# Substitutions in a minibinder against a smoothelin-like protein

The target was a smoothelin-like protein from Lophotrochozoa.

Target sequence: MNSDTVLFCCSFLASKRSGAASAKEIMLHWCQVMTKGYPHVEVKNFGSSWADGMAFCALIHHFYPDAFDFSTLKPENRRANFELAFKTAEELGNVAPLLEMEDLLRTKVPDWKCIFTQIQLYYRRFQLEQGANANKPPVGLHPSAPPPNPEGSSA

Starting binder sequence: QESSEEIEELLILLEEILESKKDFDKNPPSRKQLLKVIRRLRKILPKENEEGAKMFDKIVEKVFFNQ

Computed backbone of the complex, before any changes:
């Protein structure tokens, strides 16, 4: 089941990489769908949209909605937001953080390539390998078919 | 076995980063931060897939040092 889904996505992405939307565009759309409906979160890029850590928390909460209470988070608590998201993803999703906390906090806007690299690991783990079973419809499985699955059930 | 597919997806990731390297080369602090990220990514690669790891290392060398 999961093996067939992974093989399909990998083969399809490799075929589409040469003639379709870039992986960056696919990842951005995936992030937008996964975080839709979360307050204080509007993903428009891989830079400033992630600067307060709220988008990371929303993305991880989408896959682990019982791991923490998103409604208690505040955008001004950057360090706490980053720490919560990275710890949750590592403990529950087995995804190691690639980003150093001090590098993220040193600048107001993180480098988009560093953010993008971390998000690629989340996409691979949560969308391709695990099949994203946290009461959400499957999203981002088809690179050529944008997932029009707005998640609005609770937010 | 699964490590071979893991490496292929990581190579796709690196190629996307390579397409953006012009902005990368103009911002030395971003280059340093990205290199840290890529080195951490390298450490989580499966050790059993030596050929995939060599391909990863070639791409990193091309992006960061041979350009």
């Amino acid at each position: 089941m999961n093996s067939d889904t992974v093989l399909f996505c990998c083969s399809f992405l490799a075929s589409k990489r040469s003639g379709a939307a870039s992986a960056k565009e696919i990842m951005l759309h995936w992030c937008q769908v996964m975080t839709k409906g979360y307050p204080h979160v509007e993903v428009k890029n891989f830079g400033s949209s992630w600067a307060d850590g709220m988008a990371f928390c929303a993305l991880i909460h989408h896959f682990y909605p019982d791991a923490f209470d998103f409604s208690t988070l505040k955008p001004e608590n950057r360090r706490a937001n980053f720490e919560l998201a990275f710890k949750t993803a590592e403990e529950l999703g087995n995804v190691a953080p690639l980003l150093e906390m001090e590098d993220l906090l040193r600048t107001k806007v993180p480098d988009w390539k560093c953010i993008f690299t971390q998000i690629q690991l989340y996409y691979r783990r949560f969308q391709l390998e695990q099949g994203a079973n946290a009461n959400k419809p499957p999203v981002g499985l088809h690179p050529s078919a944008p997932p029009p699955n707005p998640e609005g059930s609770s937010a | 076995q699964e490590s071979s597919e893991e490496i292929e997806e990581l190579l796709i990731l690196l190629e996307e980063i390579l397409e953006s390297k012009k902005d990368f080369d103009k911002n030395p602090p971003s280059r340093k931060q990205l290199l840290k990220v890529i080195r951490r990514l390298r450490k989580i690669l499966p050790k059993e897939n030596e050929e995939g790891a060599k391909m990863f290392d070639k791409i990193v060398e091309k992006v960061f040092f041979n350009q």

Every structure and every effect on binding described here was predicted by computer, and none was measured.

## Valine 37 to phenylalanine

Changing the binder's valine 37 to phenylalanine, in its third helix, gave a mutant that ranked worse than the starting design. The substitution replaced a small branched side chain with a bulky aromatic ring. Neither sequence could be placed on the target with confidence, so there were no dependable contacts to explain the difference.

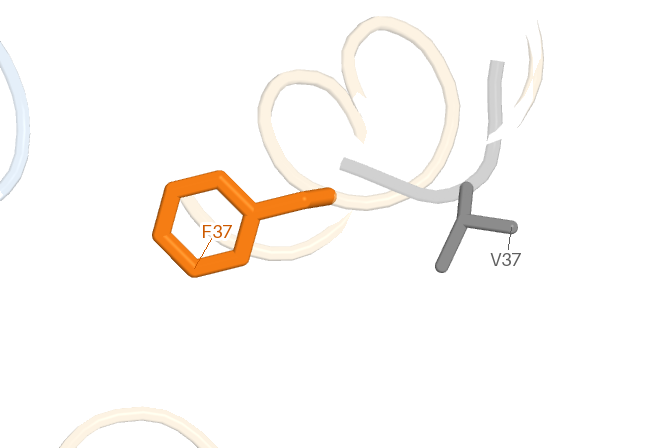
Valine 37 to phenylalanine, with the old side chain in gray and the new one in orange; target residues, blue in these close-ups, were too distant to be drawn here. In every panel, a dashed line is a polar contact in that particular model; the text goes by what most predictions agree on, which may be fewer bonds.

## Isoleucine 12 to aspartate

Predicted binding was reduced when isoleucine 12, in the binder's first helix, was changed to aspartate. Aspartate is charged and generally a poor helix former, but with the binding position still uncertain, the cause could not be established.

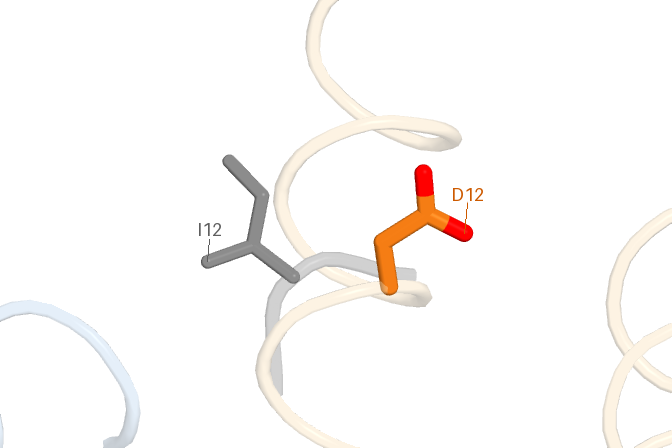
Isoleucine 12 to aspartate, with no target residue near enough to be drawn.

## Leucine 13 to methionine and leucine 41 to phenylalanine

A mutant combining leucine 13 to methionine, in the binder's first helix, with leucine 41 to phenylalanine, in its third, ranked worse. Both positions stayed hydrophobic, one becoming more flexible and the other bulkier. No reliable complex emerged to show whether either change mattered.

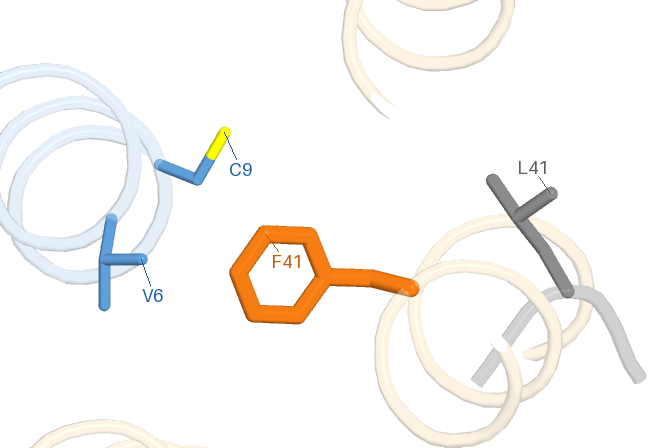
Leucine 41 to phenylalanine, shown with the target's Val6 and Cys9.

## Lysine 36 to histidine and leucine 41 to isoleucine

Two substitutions in the binder's third helix, lysine 36 to histidine and leucine 41 to isoleucine, together reduced predicted binding. The first largely removed a positive charge, and the second moved a branch closer to the backbone. The binder's placement remained too uncertain to interpret.

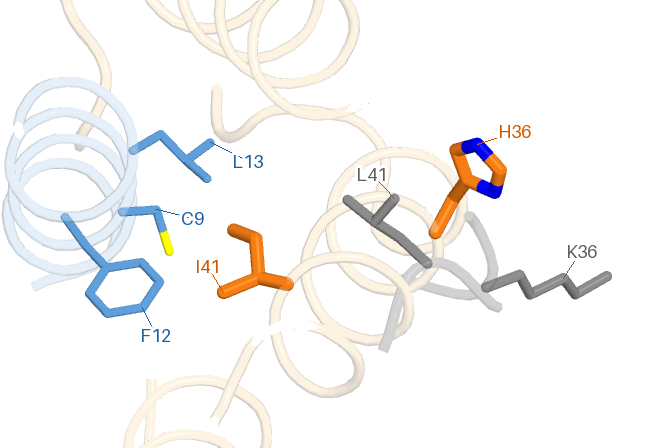
Lysine 36 to histidine and leucine 41 to isoleucine, shown with the target's Cys9, Phe12 and Leu13.

## Glutamate 5 to leucine and arginine 40 to valine

With glutamate 5 changed to leucine in the first helix and arginine 40 to valine in the third, the binder ranked worse. Exchanging these charged side chains for hydrophobic ones produced no well-defined interface, and the starting design remained the current lead.

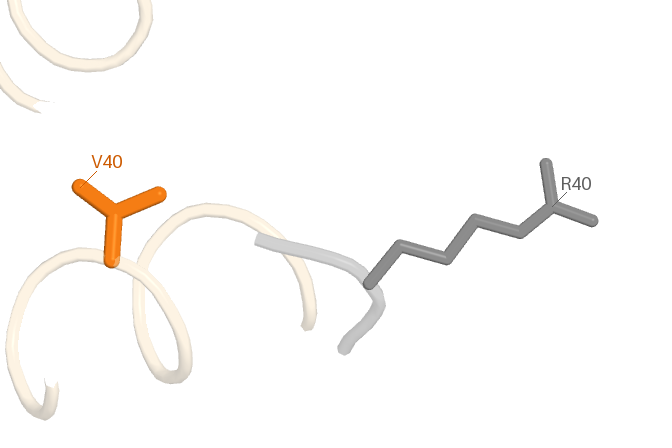
Arginine 40 to valine, with no target residue within drawing distance.

## Leucine 34 to phenylalanine

Substituting leucine 34 to phenylalanine, in the binder's third helix, improved predicted binding. Where the starting design had no dependable position on the target, this mutant settled with Phe34 against the target's helical residues Lys113 and Cys114.

Lysine has a long hydrocarbon stem beneath its charged tip, and cysteine is fairly nonpolar, so together they can offer a surface for an aromatic ring. The broad face of phenylalanine probably covered this surface better than leucine could, helping to anchor the binder. The mutant became the current lead.

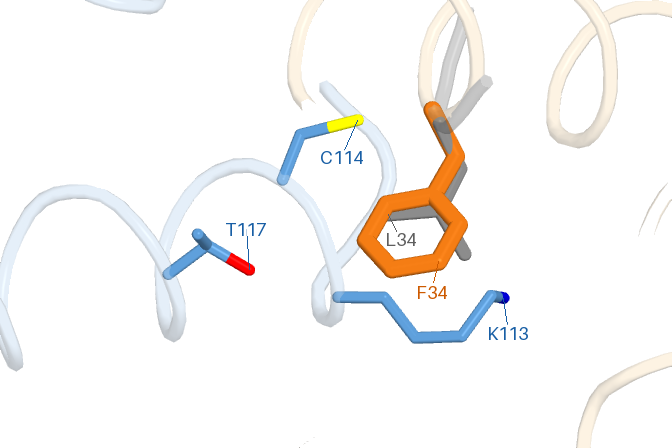
Leucine 34 to phenylalanine, shown with the target's Lys113, Cys114 and Thr117.

## Serine 30 to aspartate

The mutant carrying serine 30 to aspartate, in the binder's third helix, ranked far worse than the current lead. Ser30 had formed a hydrogen bond with Asp111 in a target loop, and after the substitution the binder could no longer be positioned reliably. A serine hydroxyl can donate a hydrogen bond to a carboxylate, whereas a second carboxylate would repel it. That repulsion was the likely cause, and serine was kept.

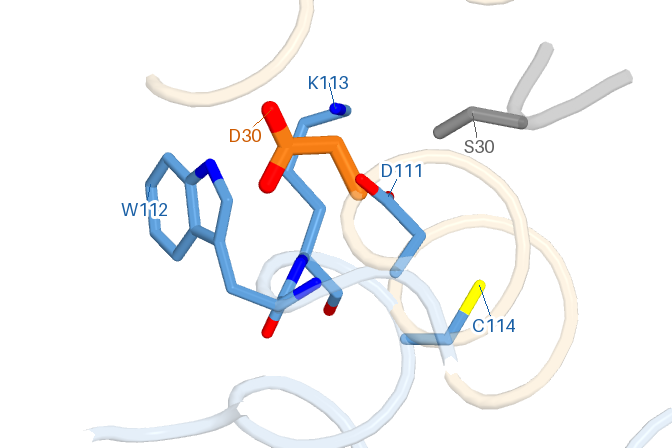
Serine 30 to aspartate, laid onto the earlier design's pose beside the target's Asp111, Trp112, Lys113 and Cys114.

## Leucine 10 to isoleucine and aspartate 23 to glutamate

Predicted binding was improved by pairing leucine 10 to isoleucine, in the binder's first helix, with aspartate 23 to glutamate, in its second. Leu10 had rested against the target's Gln120, while Ile10 also reached Leu121 and Arg124 along the same target helix. The binder's Asp23 had made a hydrogen bond to the target's Trp112, but the longer Glu23 only grazed Trp112 and Lys113.

Elsewhere, the binder's Glu6 came against the target's Arg124, and its Ile44 against Ala96. The binder's Arg40 lost a salt bridge to the target's Glu100, and its Leu41 parted from Leu121. Broader nonpolar packing may have outweighed the lost interactions, although neither substitution was tested alone. Both passed into the current lead.

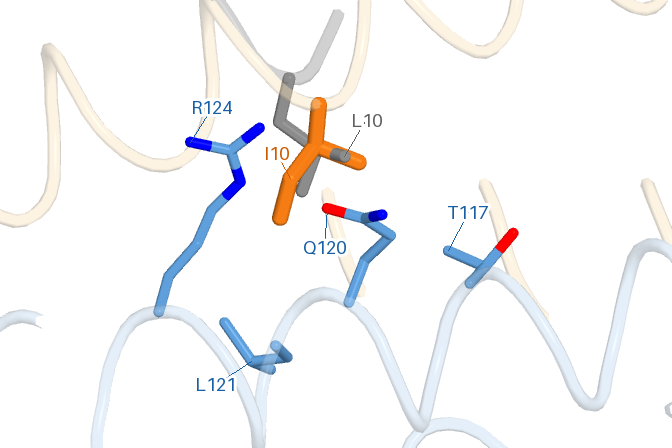
Leucine 10 to isoleucine, shown with the target's Thr117, Gln120, Leu121 and Arg124.

## Glutamate 6 to arginine and isoleucine 10 to glutamine

Changing glutamate 6 to arginine and isoleucine 10 to glutamine, both in the binder's first helix, greatly reduced predicted binding. Glu6 had lain against the target's Arg124 and made a salt bridge and a backbone hydrogen bond with Arg125, though it was also near the like-charged Glu129. Neither Arg6 nor Gln10 kept a stable hold on the target. The binder shifted, its Ile17 leaving the target's Ala20 and Trp112 and its Ile44 leaving Ala96.

A positive charge facing two arginines and a polar amide facing Leu121 were both plausible liabilities, and their effects could not be separated.

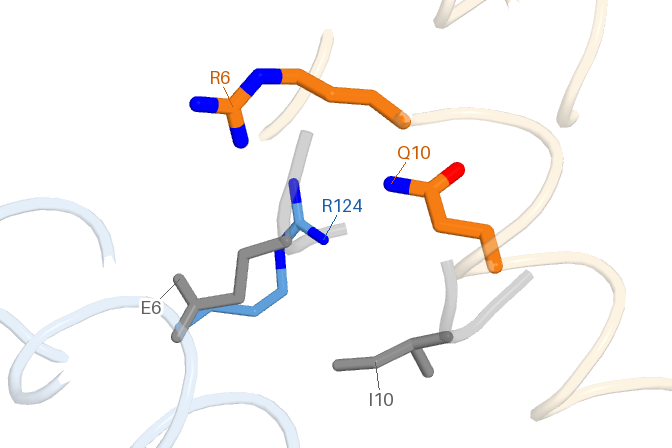
Glutamate 6 to arginine and isoleucine 10 to glutamine, shown with the target's Arg124.

## Glutamate 6 to isoleucine and glutamate 48 to aspartate

The binder ranked better with glutamate 6 changed to isoleucine in its first helix and glutamate 48 to aspartate in a loop. Ile6 gave up the glutamate's polar bonds to the target's Arg125, escaped the nearby charge of Glu129, and nestled against Gln120, Leu121 and Arg124. Binder residue 48 had no lasting contact with the target in either form.

The binder moved so that Ile6 took over the patch previously held by Ile10, which now lay on the target's Thr117. The binder's Glu9 also met the target's Gln120, and its Leu13 met Trp112. Extending nonpolar contact along the first helix thus seemed worth more than the salt bridge it cost. The contacts pointed to Ile6, but an indirect contribution from Asp48 could not be excluded. This double mutant became the current lead.

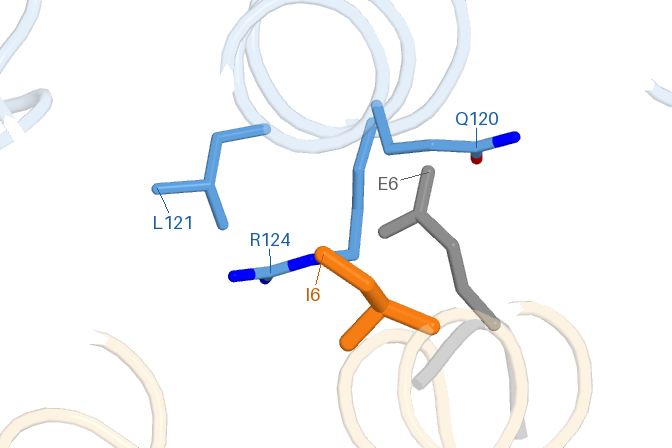
Glutamate 6 to isoleucine, shown with the target's Gln120, Leu121 and Arg124.

## Glutamine 1 to methionine and valine 37 to threonine

Glutamine 1 to methionine, at the binder's amino terminus, combined with valine 37 to threonine, in its third helix, gave a mutant that ranked far worse. Gln1 had made no consistent contact, and Met1 merely brushed the target's Arg124 and Glu129. Thr37 touched the same target residues as Val37 had: Leu98, Cys114 and Thr117.

Threonine resembles valine in shape but has a hydroxyl in place of a methyl group. Burying that hydroxyl in a largely nonpolar site may have been costly, though the methionine could also have contributed.

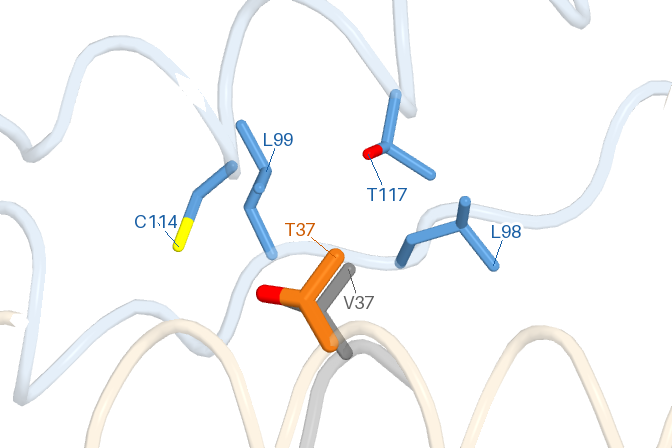
Valine 37 to threonine, shown with the target's Leu98, Leu99, Cys114 and Thr117.

## Glutamine 1 to methionine and isoleucine 7 to leucine

Predicted binding fell sharply when glutamine 1 to methionine was paired with isoleucine 7 to leucine, in the binder's first helix. Neither position held a steady contact with the target before or after, yet the binder shifted. Its Ile6, Glu9 and Ile10 separated from the target's Leu121, Gln120 and Thr117, respectively, while its Leu13 moved onto Thr117. The contacts did not reveal why. Met1 was common to this mutant and the preceding one but was never tested alone.

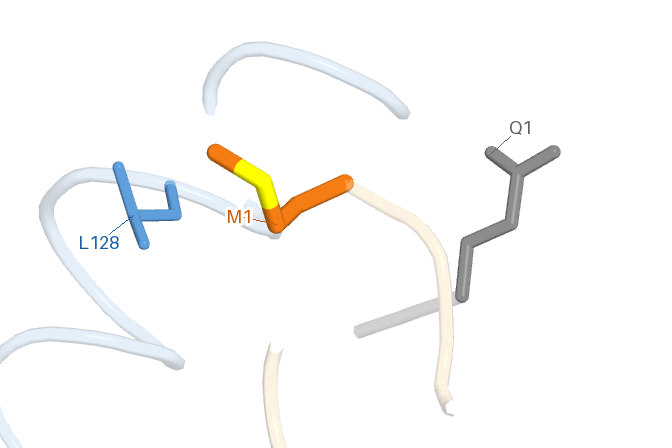
Glutamine 1 to methionine, shown with the target's Leu128.

## Arginine 40 to lysine

The conservative substitution of arginine 40 to lysine, in the binder's third helix, reduced predicted binding. In the current lead, Arg40 lay against the target's Leu98 and Glu100, formed a salt bridge with Glu100, and donated hydrogen bonds to the backbone of Leu98 and Leu99. Lys40 kept the salt bridge and the contact with Leu98 but lost the backbone bonds. The binder's Glu9 and Ile44 also came away from the target's Gln120 and Ala96.

Charge alone was apparently insufficient. Arginine's flat guanidinium group can donate hydrogen bonds in several directions, which probably suited the exposed backbone of this target loop better than lysine's compact amino group.

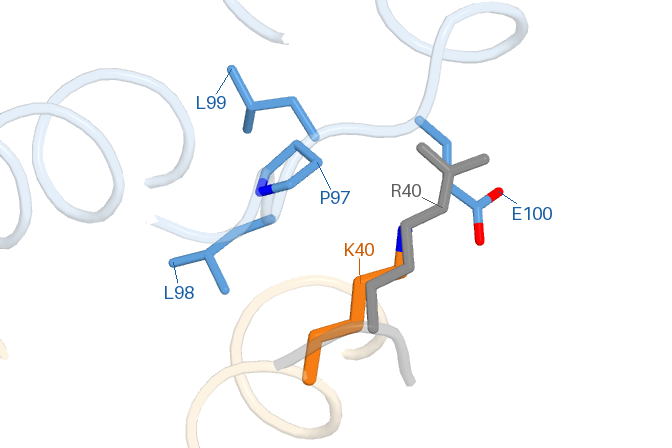
Arginine 40 to lysine, shown with the target's Pro97, Leu98, Leu99 and Glu100.

## Serine 30 to aspartate in the Ile6 background

Introduced into the current lead, serine 30 to aspartate again ranked worse, though less severely than before. Ser30 had rested against the target's Asp111. Asp30 stayed close to that negative charge but also formed a salt bridge with the target's Arg106. As the binder shifted, its Gln33 gained a hydrogen bond to Arg106 and contact with Cys114, while its Arg40 lost the bond to the Leu99 backbone and its Ile44 left Ala96.

The new interactions may have partly offset the repulsion, but both tests argued against an acidic side chain here.

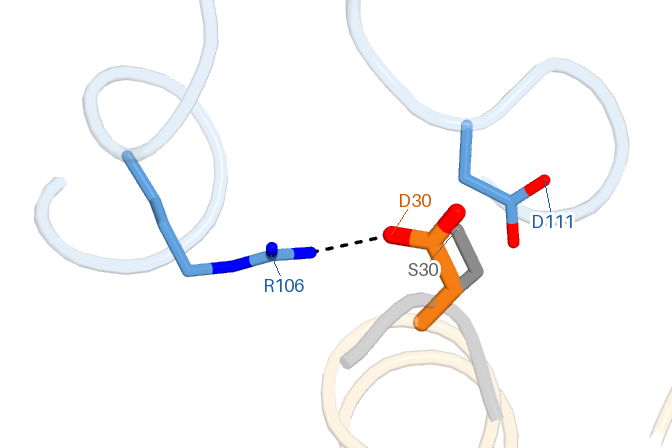
Serine 30 to aspartate, shown with the target's Arg106 and Asp111.

## Phenylalanine 34 to leucine and leucine 41 to isoleucine

Reverting phenylalanine 34 to leucine while changing leucine 41 to isoleucine, both in the binder's third helix, left the mutant ranked far worse. Phe34 had covered the target's Lys113 and Cys114, and Leu41 had leaned on Leu98; without them, no reliable complex was predicted. The result agreed with an anchoring role for the ring, although the altered branching at position 41 may have shared responsibility.

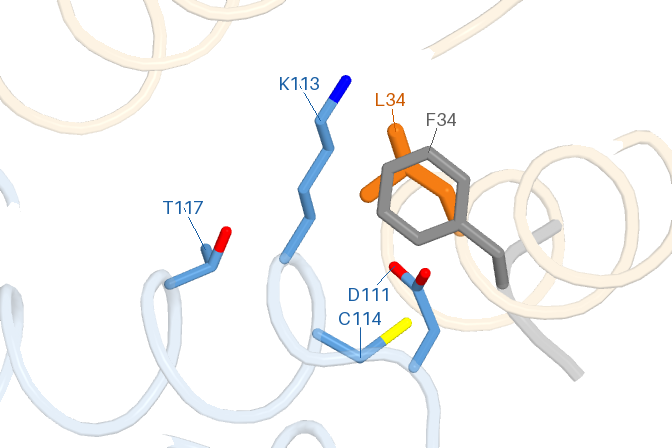
Phenylalanine 34 to leucine, shown with the target's Asp111, Lys113, Cys114 and Thr117.

## Phenylalanine 34 to tyrosine and lysine 36 to tyrosine

A large reduction in predicted binding followed the substitutions phenylalanine 34 to tyrosine and lysine 36 to tyrosine in the binder's third helix. Tyr34 kept the ring's contacts with the target's Lys113 and Cys114 and added a hydrogen bond to Thr117. Lys36 had formed salt bridges with the target's Glu100 and Asp103, whereas the neutral Tyr36 simply lay against Glu100.

The binder shifted: its Arg40 exchanged a backbone bond to the target's Leu98 for one to Pro97, its Leu41 reached Leu121, and its Ile10 and Leu13 left Thr117 and Trp112. Either the lost charge pairing or the need to accommodate a hydroxyl at position 34 could have caused the decline.

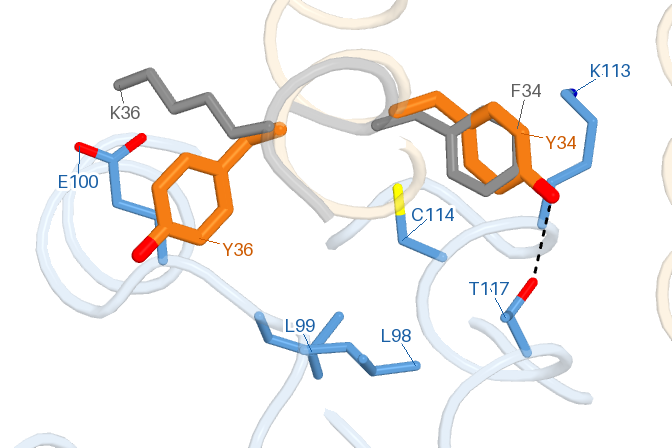
Phenylalanine 34 and lysine 36 to tyrosine, shown with target residues including Glu100, Lys113, Cys114 and Thr117.

## Isoleucine 17 to histidine

On its own, isoleucine 17 to histidine, in the binder's first helix, ranked far worse. His17 still touched the target's Lys113, as Ile17 had, but the binder moved. Its Ile6, Glu9 and Ile10 lost their respective contacts with the target's Leu121, Gln120 and Thr117, while its Leu41 gained one with Leu121. A flat, polar imidazole probably fitted the lysine's hydrocarbon stem less well than isoleucine did, disturbing the helix several turns away.

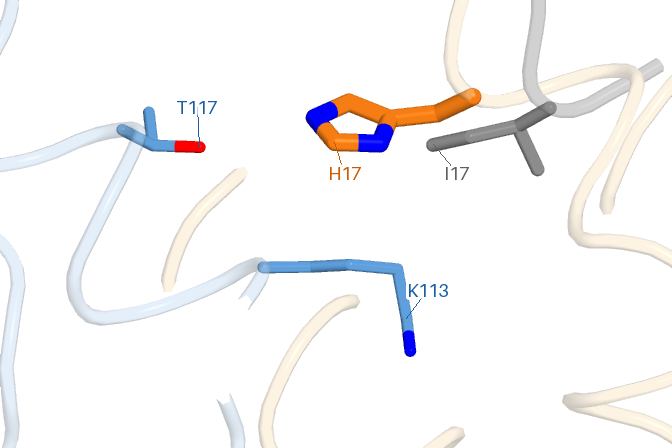
Isoleucine 17 to histidine, shown with the target's Lys113 and Thr117.

## Isoleucine 6 to valine and isoleucine 12 to glutamate

Changing isoleucine 6 to valine and isoleucine 12 to glutamate, both in the binder's first helix, reduced predicted binding greatly. Val6, one carbon smaller, retained the target's Arg124 but no longer reached Gln120 or Leu121. Ile12 had made no persistent contact, and Glu12 only skimmed the target's Lys16 and Ala23.

In the shifted complex, the binder's Glu9, Ile10 and Leu13 lost their target partners. A new salt bridge from the binder's Glu23 to the target's Lys113, and contact between its Leu41 and Leu121, did not compensate. Valine may have been too short for its patch, although the glutamate's effect was not isolated.

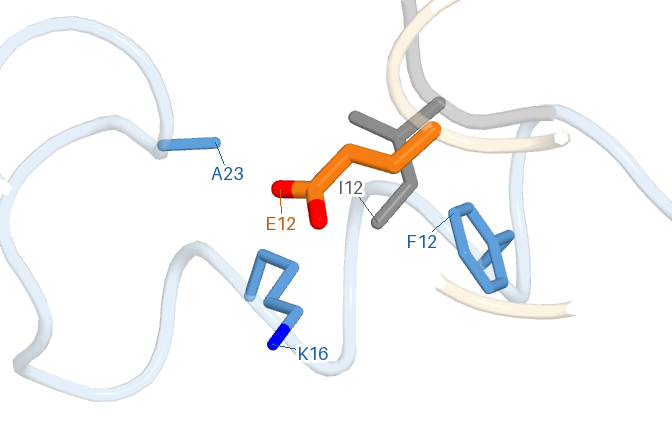
Isoleucine 12 to glutamate, shown with the target's Phe12, Lys16 and Ala23.

## The resulting design and the target's preferences

The best design carried five substitutions: glutamate 6 to isoleucine, leucine 10 to isoleucine, aspartate 23 to glutamate, leucine 34 to phenylalanine and glutamate 48 to aspartate. It ranked far better than the starting design, and its interface was predicted with confidence.

Final binder sequence: QESSEIIEEILILLEEILESKKEFDKNPPSRKQFLKVIRRLRKILPKDNEEGAKMFDKIVEKVFFNQ

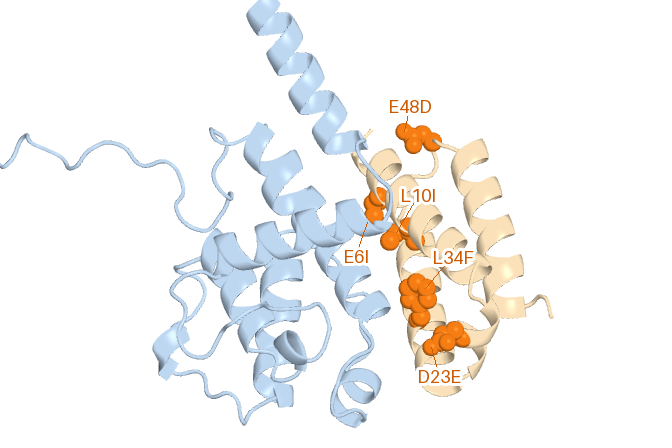
The final complex, with the target in pale blue, the binder in pale orange, and side chains that differed from the start as orange spheres.

The predictions favored a nonpolar face laid along the target helix from Trp112 to Arg124. Phenylalanine at binder position 34, against Lys113 and Cys114, had the clearest support, and the binder's Phe24 also touched Lys113. In the first helix, the preferred side chains were aliphatic: Ile6 on the target's Gln120, Leu121 and Arg124, Ile10 on Thr117, Leu13 on Trp112 and Ile17 on Lys113. In the third, Val37 sat among the target's Leu98, Cys114 and Thr117, with Leu41 on Leu98 and Ile44 on Ala96 and Leu121.

Beside this face, the predictions favored positive charge toward the target's Glu100 and Asp103. The binder's Lys36 paired with both, and arginine at position 40 added backbone hydrogen bonds that lysine did not. Near the target's Asp111, a neutral serine was preferred at binder position 30.

The clearest things to avoid in the binder were aspartate at position 30, histidine at 17 and lysine at 40. Paired substitutions suggested, less firmly, avoiding polar side chains at 10 and 37, valine or arginine at 6, and loss of the charge at 36. Throughout, an added salt bridge or hydrogen bond did not improve predicted binding when it came at the expense of the packing that held both helices against the target.